Substitutions in a minibinder against a bacterial iron-only hydrogenase system regulator

The target was a bacterial iron-only hydrogenase system regulator, or possibly one domain of it.

Target sequence: MATTIAVIGIIVEDMSSTPKLNAILHEHRTKIVGRMGLPYRQRGVHVISIVIDAPTEEISALTDRVSELPGVHAKTAYSNVVTDG

Starting binder sequence: SLEELKEILAQFIKRLFDFMKEQGWGDKVSEIALLAPNVIVDLLADEGFVTKEEKKELQKFLKKAVKEVNPDYDLVIDGDKVTIKKVN

Predicted structure:
């Protein structure tokens, strides 16, 4: 199955969603190449960046699941790099 | 403030370059990973945390910040498309 590399940017406004967010990301941990988090103290939000190598459908589904959490926003940039799994 | 956000993004870019070295990523993966700050800026604008004008200022800042940290990479803005390219 062909995979691609993408970057998922995540903003967390509602920290009560953090446990569920972490659980969702953990489910995909074998596909996550890198994860970085930064607090944005002025607004009381956290910024999370995920580099993921997975089938496009899985990446899209992950982005949607994360965005469904209260006070969590996500956006994905896809690369032109296609990998053969 | 916009200035605090610039500081956060500059720090993010520095950590990304350090992280890329630690992971041993090739150029193609690195170019994608370096889009992360712009993805965050786009998301901030989409959700109303920054204005459209502030988004453009932040994108120009990202281009400058990437080049300052590692001049081998450039954030290229072409209309509404933003990419990272390794130069040299």
């Amino acid at each position: 199955m062909a995979t691609t590399i993408a970057v998922i940017g995540i903003i967390v406004e509602d920290m009560s969603s953090t446990p569920k967010l972490n659980a969702i990301l953990h489910e995909h941990r074998t596909k996550i190449v890198g994860r970085m988090g930064l607090p944005y103290r002025q607004r009381g939000v956290h910024v999370i960046s995920i580099v993921i190598d997975a089938p496009t459908e899985e990446i899209s589904a992950l982005t949607d699941r994360v965005s469904e959490l209260p006070g969590v926003h996500a956006k994905t940039a896809y690369s032109n790099v296609v990998t053969d799994g | 403030s916009l200035e605090e956000l610039k500081e956060i993004l500059a720090q993010f870019i520095k950590r990304l370059f350090d992280f890329m070295k630690e992971q041993g990523w090739g150029d193609k993966v690195s170019e994608i990973a370096l889009l992360a700050p712009n993805v965050i800026v786009d998301l901030l604008a989409d959700e109303g945390f920054v204005t459209k004008e502030e988004k453009k200022e932040l994108q120009k800042f990202l281009k400058k910040a990437v080049k300052e940290v590692n001049p081998d990479y450039d954030l290229v803005i072409d209309g509404d498309k933003v990419t990272i390219k390794k130069v040299n």

All structures and binding effects were computed and would need to be confirmed by experiment.

The first variant was L16I+L43E+F49L. In the starting binder, L16 touched target M36, L43 lay against target I10, I11 and H73 to K75, and F49 met target E13 and R43. Predicted binding was reduced. I16 still touched M36, E43 lost I10 but hydrogen-bonded to the target A74 backbone, and L49 made only a backbone hydrogen bond to R43. A partly buried charge or the missing ring may have been responsible.

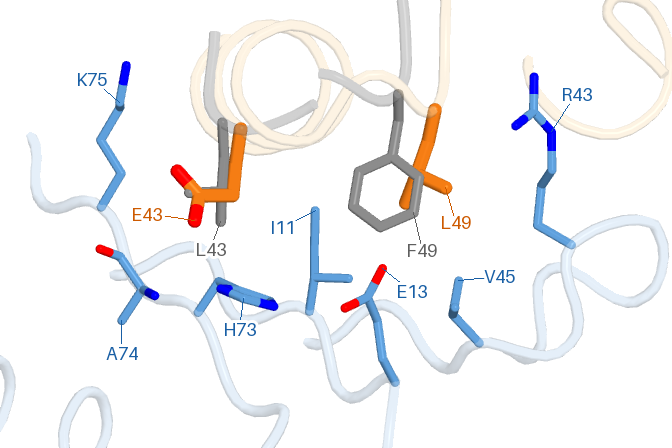
L43E and F49L are shown near target I11, E13, R43 and A74, with old side chains gray, new ones orange and target residues blue. Each close-up shows one of several predicted models, with close polar atoms joined by dashes; the description keeps to bonds found in a majority of the models.

F12Q+Q23N+F49Y was also made from the starting binder, where F12 in helix 1 rested on target M36, L38 and S49, Q23 grazed target V33, and loop residue F49 met target E13 and R43. The calculation strongly favored this variant, and it became the parent. Q12 traded packing for a hydrogen bond to S49, and N23 had no persistent contact. Y49 kept both partners, added target V45, and hydrogen-bonded to E13 and, through its backbone, to R43. Well-matched polar groups may explain the gain, although no substitution was tested alone.

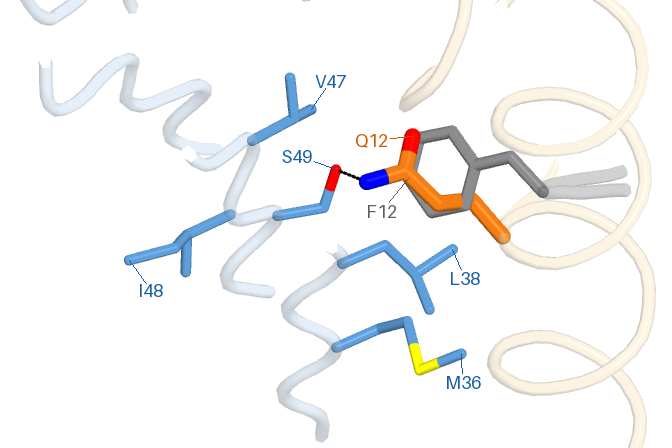
F12Q is shown with target M36, L38 and S49.

I8V shortened a helix 1 residue that touched target L38 and Y40. It was predicted to destabilize the complex considerably. V8 reached only L38, and binder L44 also lost Y40, suggesting that a single methyl group supported the hydrophobic packing around this target ring.

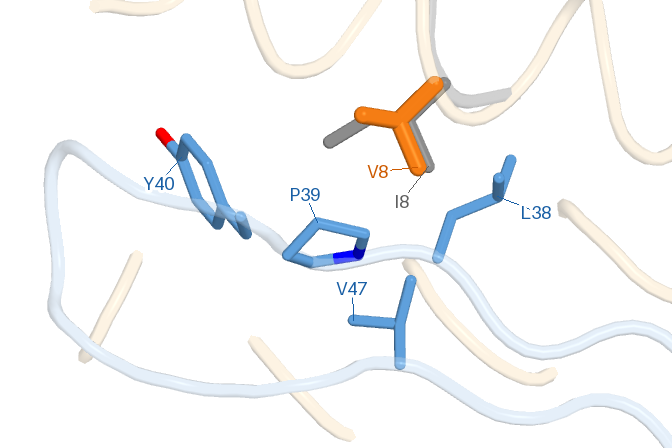
I8V is shown with target L38, P39, Y40 and V47.

L43M replaced the helix 2 leucine lying against target I10, I11 and H73 to K75. The substitution was computed to be highly unfavorable. M43 kept these partners and added target G9, but binder Q11, I32 and D42 lost target L38, V7 and K75, respectively. The longer, more flexible side chain may have disturbed the fit elsewhere.

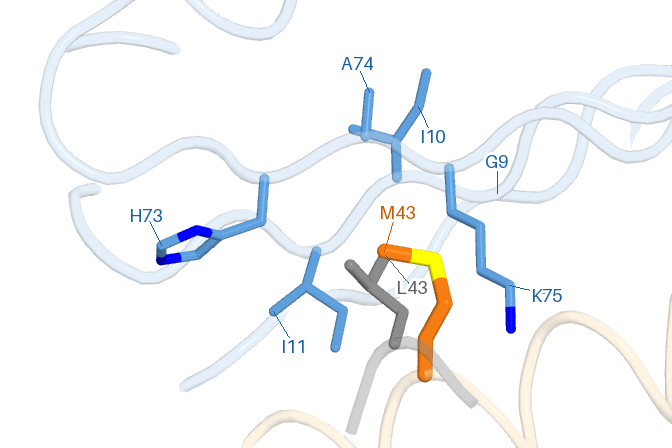
L43M is shown against target G9 to I11 and H73 to K75.

L5K altered a helix 1 residue that rested on target Y40. Predicted binding was greatly reduced. K5 lost that contact and lay near target R43, while binder E4 lost its hydrogen bonds to the target backbone. Repulsion between positive charges probably compounded the loss of nonpolar packing.

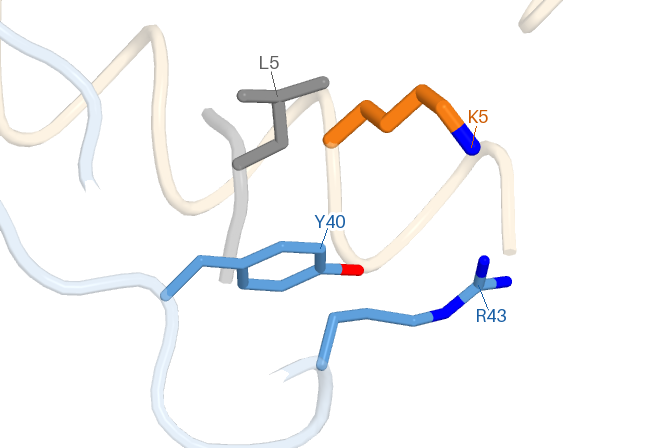
L5K is shown beside target Y40 and R43.

The next variant was E4I+L43Y+E47A. In the parent, E4 touched target Y40 and R41 and hydrogen-bonded to the R41 and Q42 backbone, L43 occupied its site by target I11 and A74, and E47 hydrogen-bonded to target H73. The calculation strongly disfavored the combination. Y43 gained target G9 and a hydrogen bond to the A74 backbone, but I4 and A47 scarcely reached the target. The binder shifted, and its Q12 lost the bond to target S49. Tyrosine's bulk or the removal of two polar anchors could have caused this movement.

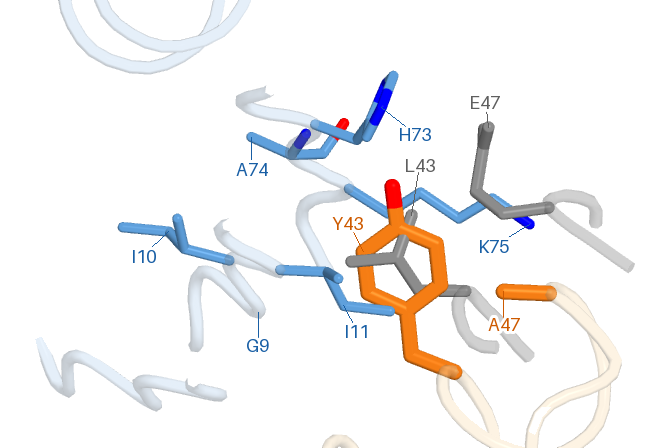
L43Y and E47A are shown with target G9 to I11 and H73 to K75.

K28I changed a helix 2 lysine that touched target V81. It was expected to hurt binding substantially. I28 still touched V81, so the contacts did not explain the result.

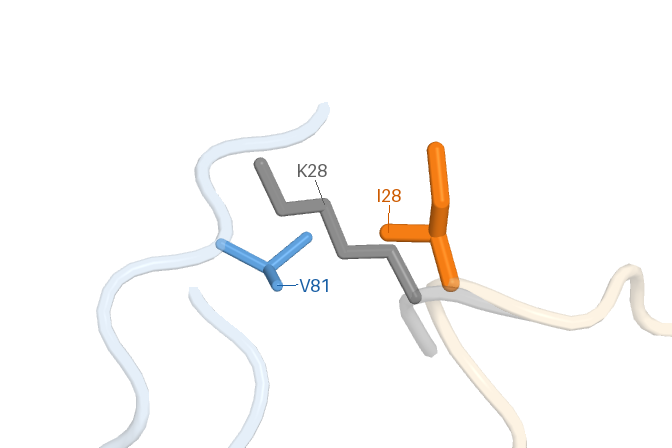
K28I is shown next to target V81.

E4L+E47D+Y49L replaced three hydrogen-bonding residues: E4 bonded to the target R41 and Q42 backbone, E47 to target H73, and Y49 to target E13 and R43. Predicted binding was sharply reduced. L4 merely touched Q42, D47 lost the bond to H73 while remaining near the negative E13, and L49 kept R43 but lost E13 and target V45. The combined loss of hydrogen bonds was a plausible cause.

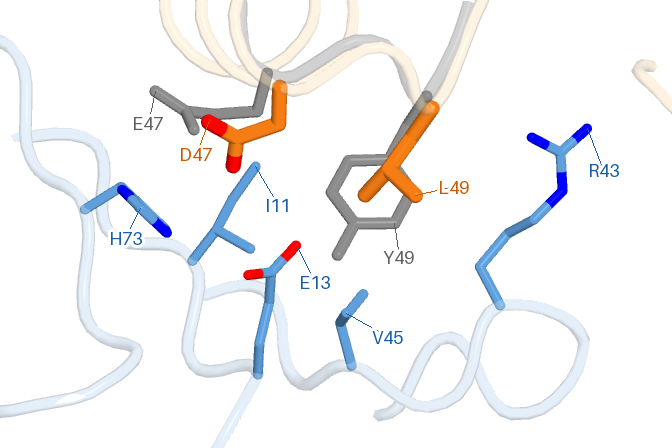
Y49L and E47D are shown with target E13, R43, V45 and H73.

V29P+V39R+L43F altered helix 2, where V29 touched target I5, V39 touched target V7 and K75, and L43 lay across target I10, I11 and H73 to K75. This variant was computed to be very unfavorable, and the binder could not be placed reliably. Proline may have distorted the helix, arginine may have been repelled by K75, or phenylalanine may have crowded the leucine site.

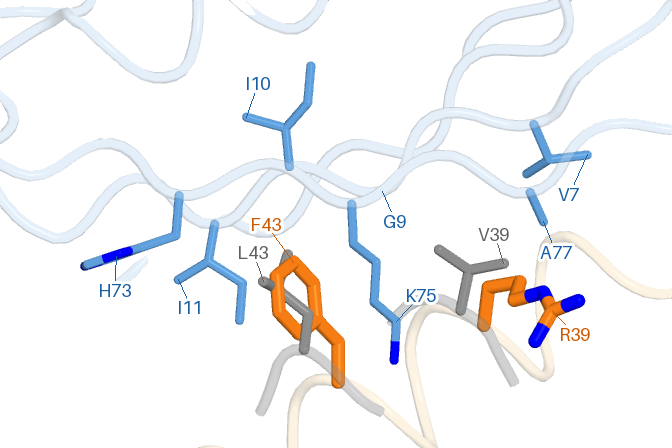
L43F and V39R are shown with target V7, I11, H73 and K75.

M20Y introduced a ring in helix 1, where methionine contacted target V51. It was predicted to destabilize the complex markedly. Y20 only brushed target V33, G34 and V51, and binder L16 lost G34. The rigid ring presumably could not settle where the flexible methionine had.

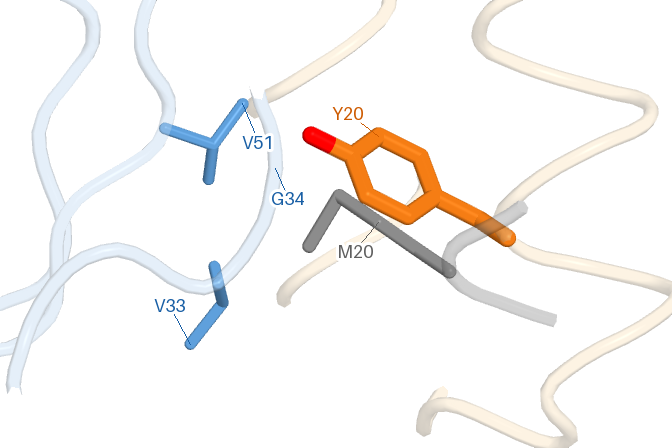
M20Y is shown near target V33, G34 and V51.

V29L enlarged a helix 2 residue resting on target I5. Predicted binding was reduced. L29 retained I5, but binder L16 and M20 lost target G34 and V51, respectively, suggesting that the extra volume disturbed nearby packing.

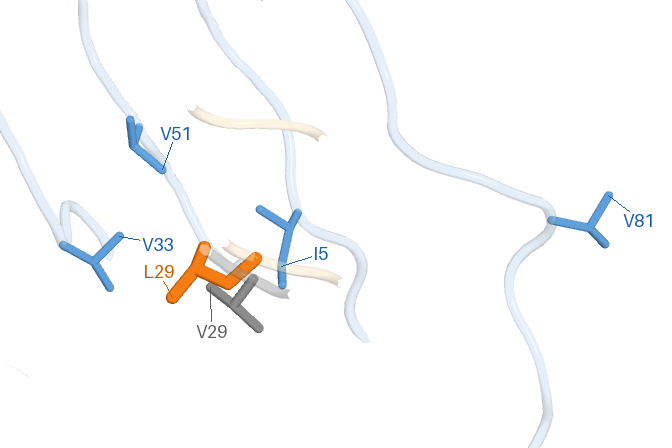
V29L is shown with target I5, V33, V51 and V81.

V29W placed tryptophan at the same contact with target I5. The calculation disfavored it. W29 added target V33 and D53, and binder S1 gained a backbone hydrogen bond to target Y40, but binder L43 and L44 lost target K75 and Y40, respectively. As with leucine, a larger residue seemed to fit only at the expense of other contacts.

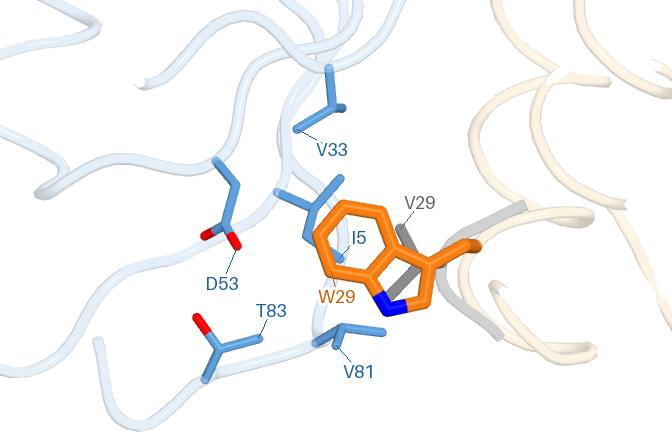
V29W is shown with target I5, V33 and D53.

W25K replaced a loop tryptophan that touched target V33. Predicted binding was improved, and this variant became the parent. K25 also touched V33, so the contacts offered no clear explanation. Lysine may have better suited a partly exposed position near the acidic target D53, although no salt bridge was modelled.

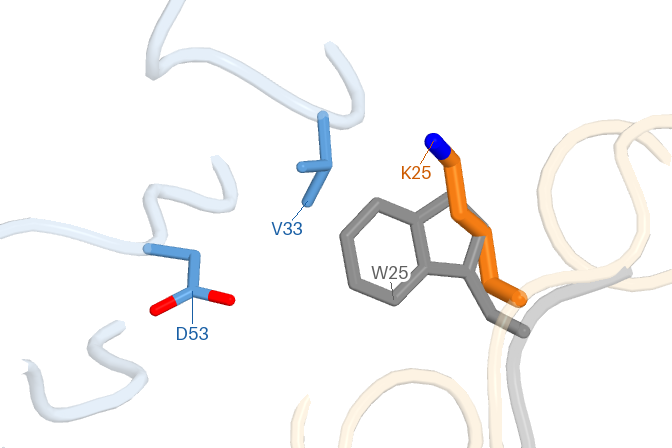
W25K is shown beside target V33 and D53.

D42I changed a helix 2 aspartate lying against target K75. It was expected to hurt binding considerably. I42 kept K75 and added target V82 and D84, but binder Q12 lost a hydrogen bond to the target M36 backbone, and binder L16 and L44 lost target R35 and Y40, respectively. The new packing apparently did not offset these losses or the removal of a negative charge beside K75.

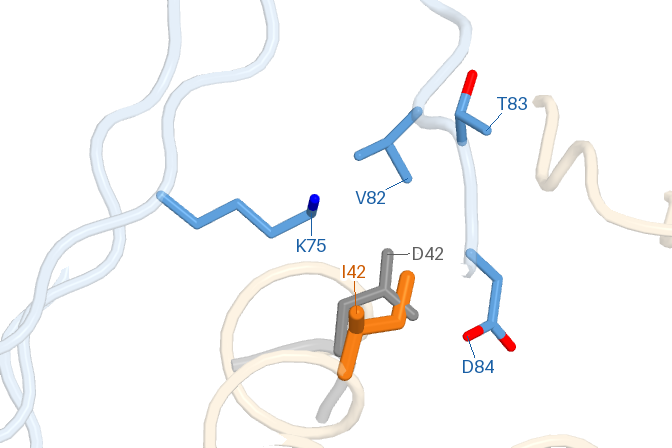
D42I is shown with target K75 and V82 to D84.

In Q11D+I40V+E47D, the original Q11 touched target L38, I40 touched target G9 and V47, and E47 touched target H73. The variant was strongly disfavored by the calculation. D11 hardly reached L38, V40 lost G9, and D47 stayed against H73 and near target E13. Binder E4 also lost target Y40 and R41. Shortening three side chains together probably loosened the fit.

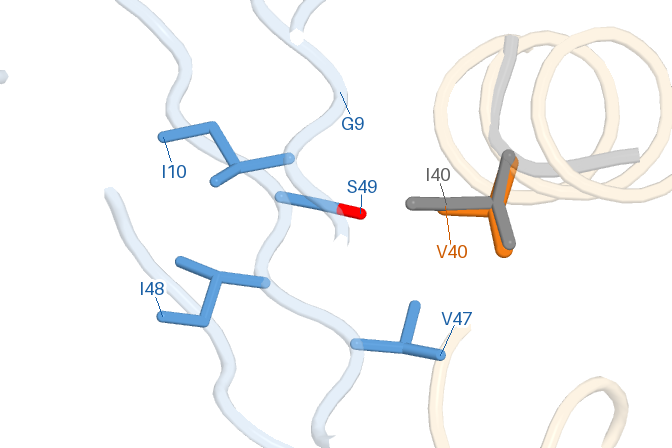
I40V is shown with target G9, I10 and V47 to S49.

I32T+A36P+I40Y altered the nonpolar face of helix 2, where I32 touched target I5 to V7 and S79, A36 touched V7, and I40 touched target G9 and V47. Predicted binding was greatly reduced, and no dependable arrangement of the complex emerged. A proline within the helix, a polar threonine or an oversized tyrosine could each have contributed.

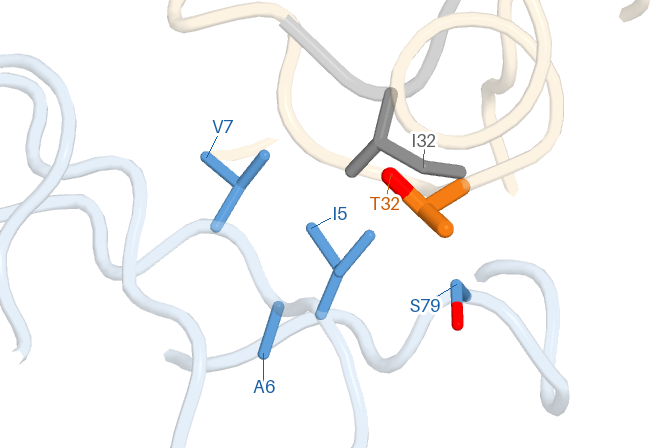
I32T is shown with target I5, A6, V7 and S79, with the variant superimposed on the parent's pose.

E4D+E47L+V82L changed E4, which bonded to the target R41 and Q42 backbone, E47, which touched target H73, and binder V82, a strand residue without lasting target contact. It was computed to be strongly unfavorable. D4 only grazed Q42, L47 touched target I11 and H73, and L82 remained uninvolved. Binder Q11, Q12 and L16 also lost contacts. Aspartate may have been too short to anchor helix 1, although its effect was not isolated.

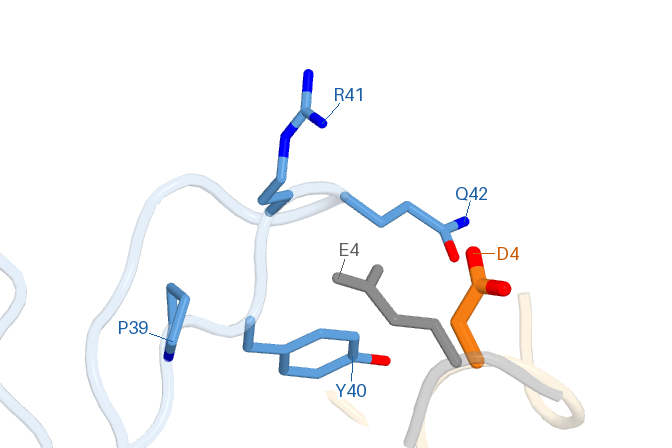
E4D is shown alongside target P39 to Q42.

The best design overall carried F12Q+Q23N+W25K+F49Y. Its predicted binding was greatly improved over the starting binder, and its interface was modelled with confidence.

Final binder sequence: SLEELKEILAQQIKRLFDFMKENGKGDKVSEIALLAPNVIVDLLADEGYVTKEEKKELQKFLKKAVKEVNPDYDLVIDGDKVTIKKVN

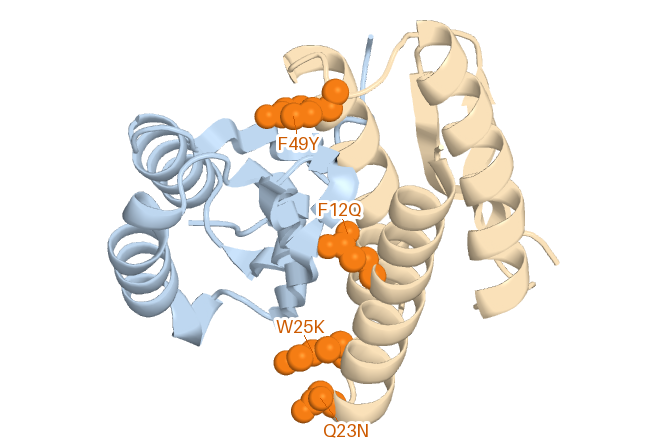
The final complex is shown with the target pale blue, the binder pale orange and side chains that differ from the start as orange spheres.

Overall, the predictions favored two helices laying closely fitted nonpolar side chains on the target's strands. Single substitutions supported binder L5 and I8 against target Y40, a flexible M20 by target V51, a small V29 on target I5, and L43 between target I11 and H73 to K75. Binder L16, I32, A36, V39 and I40 completed this face but were changed only in combinations. The favored polar residues were binder E4 at the target R41 and Q42 backbone, Q12 at target S49, Y49 at target E13, and acidic D42 and D46 beside target K75, though only D42 was tested alone. Lysine was preferred to tryptophan at binder position 25 and to isoleucine at 28. The calculations argued against a positive charge near target R43, added bulk at binder positions 20 and 29, and replacing L43, and they disfavored variants that shortened contacting side chains at positions 4, 8, 40 or 47 or put proline in helix 2.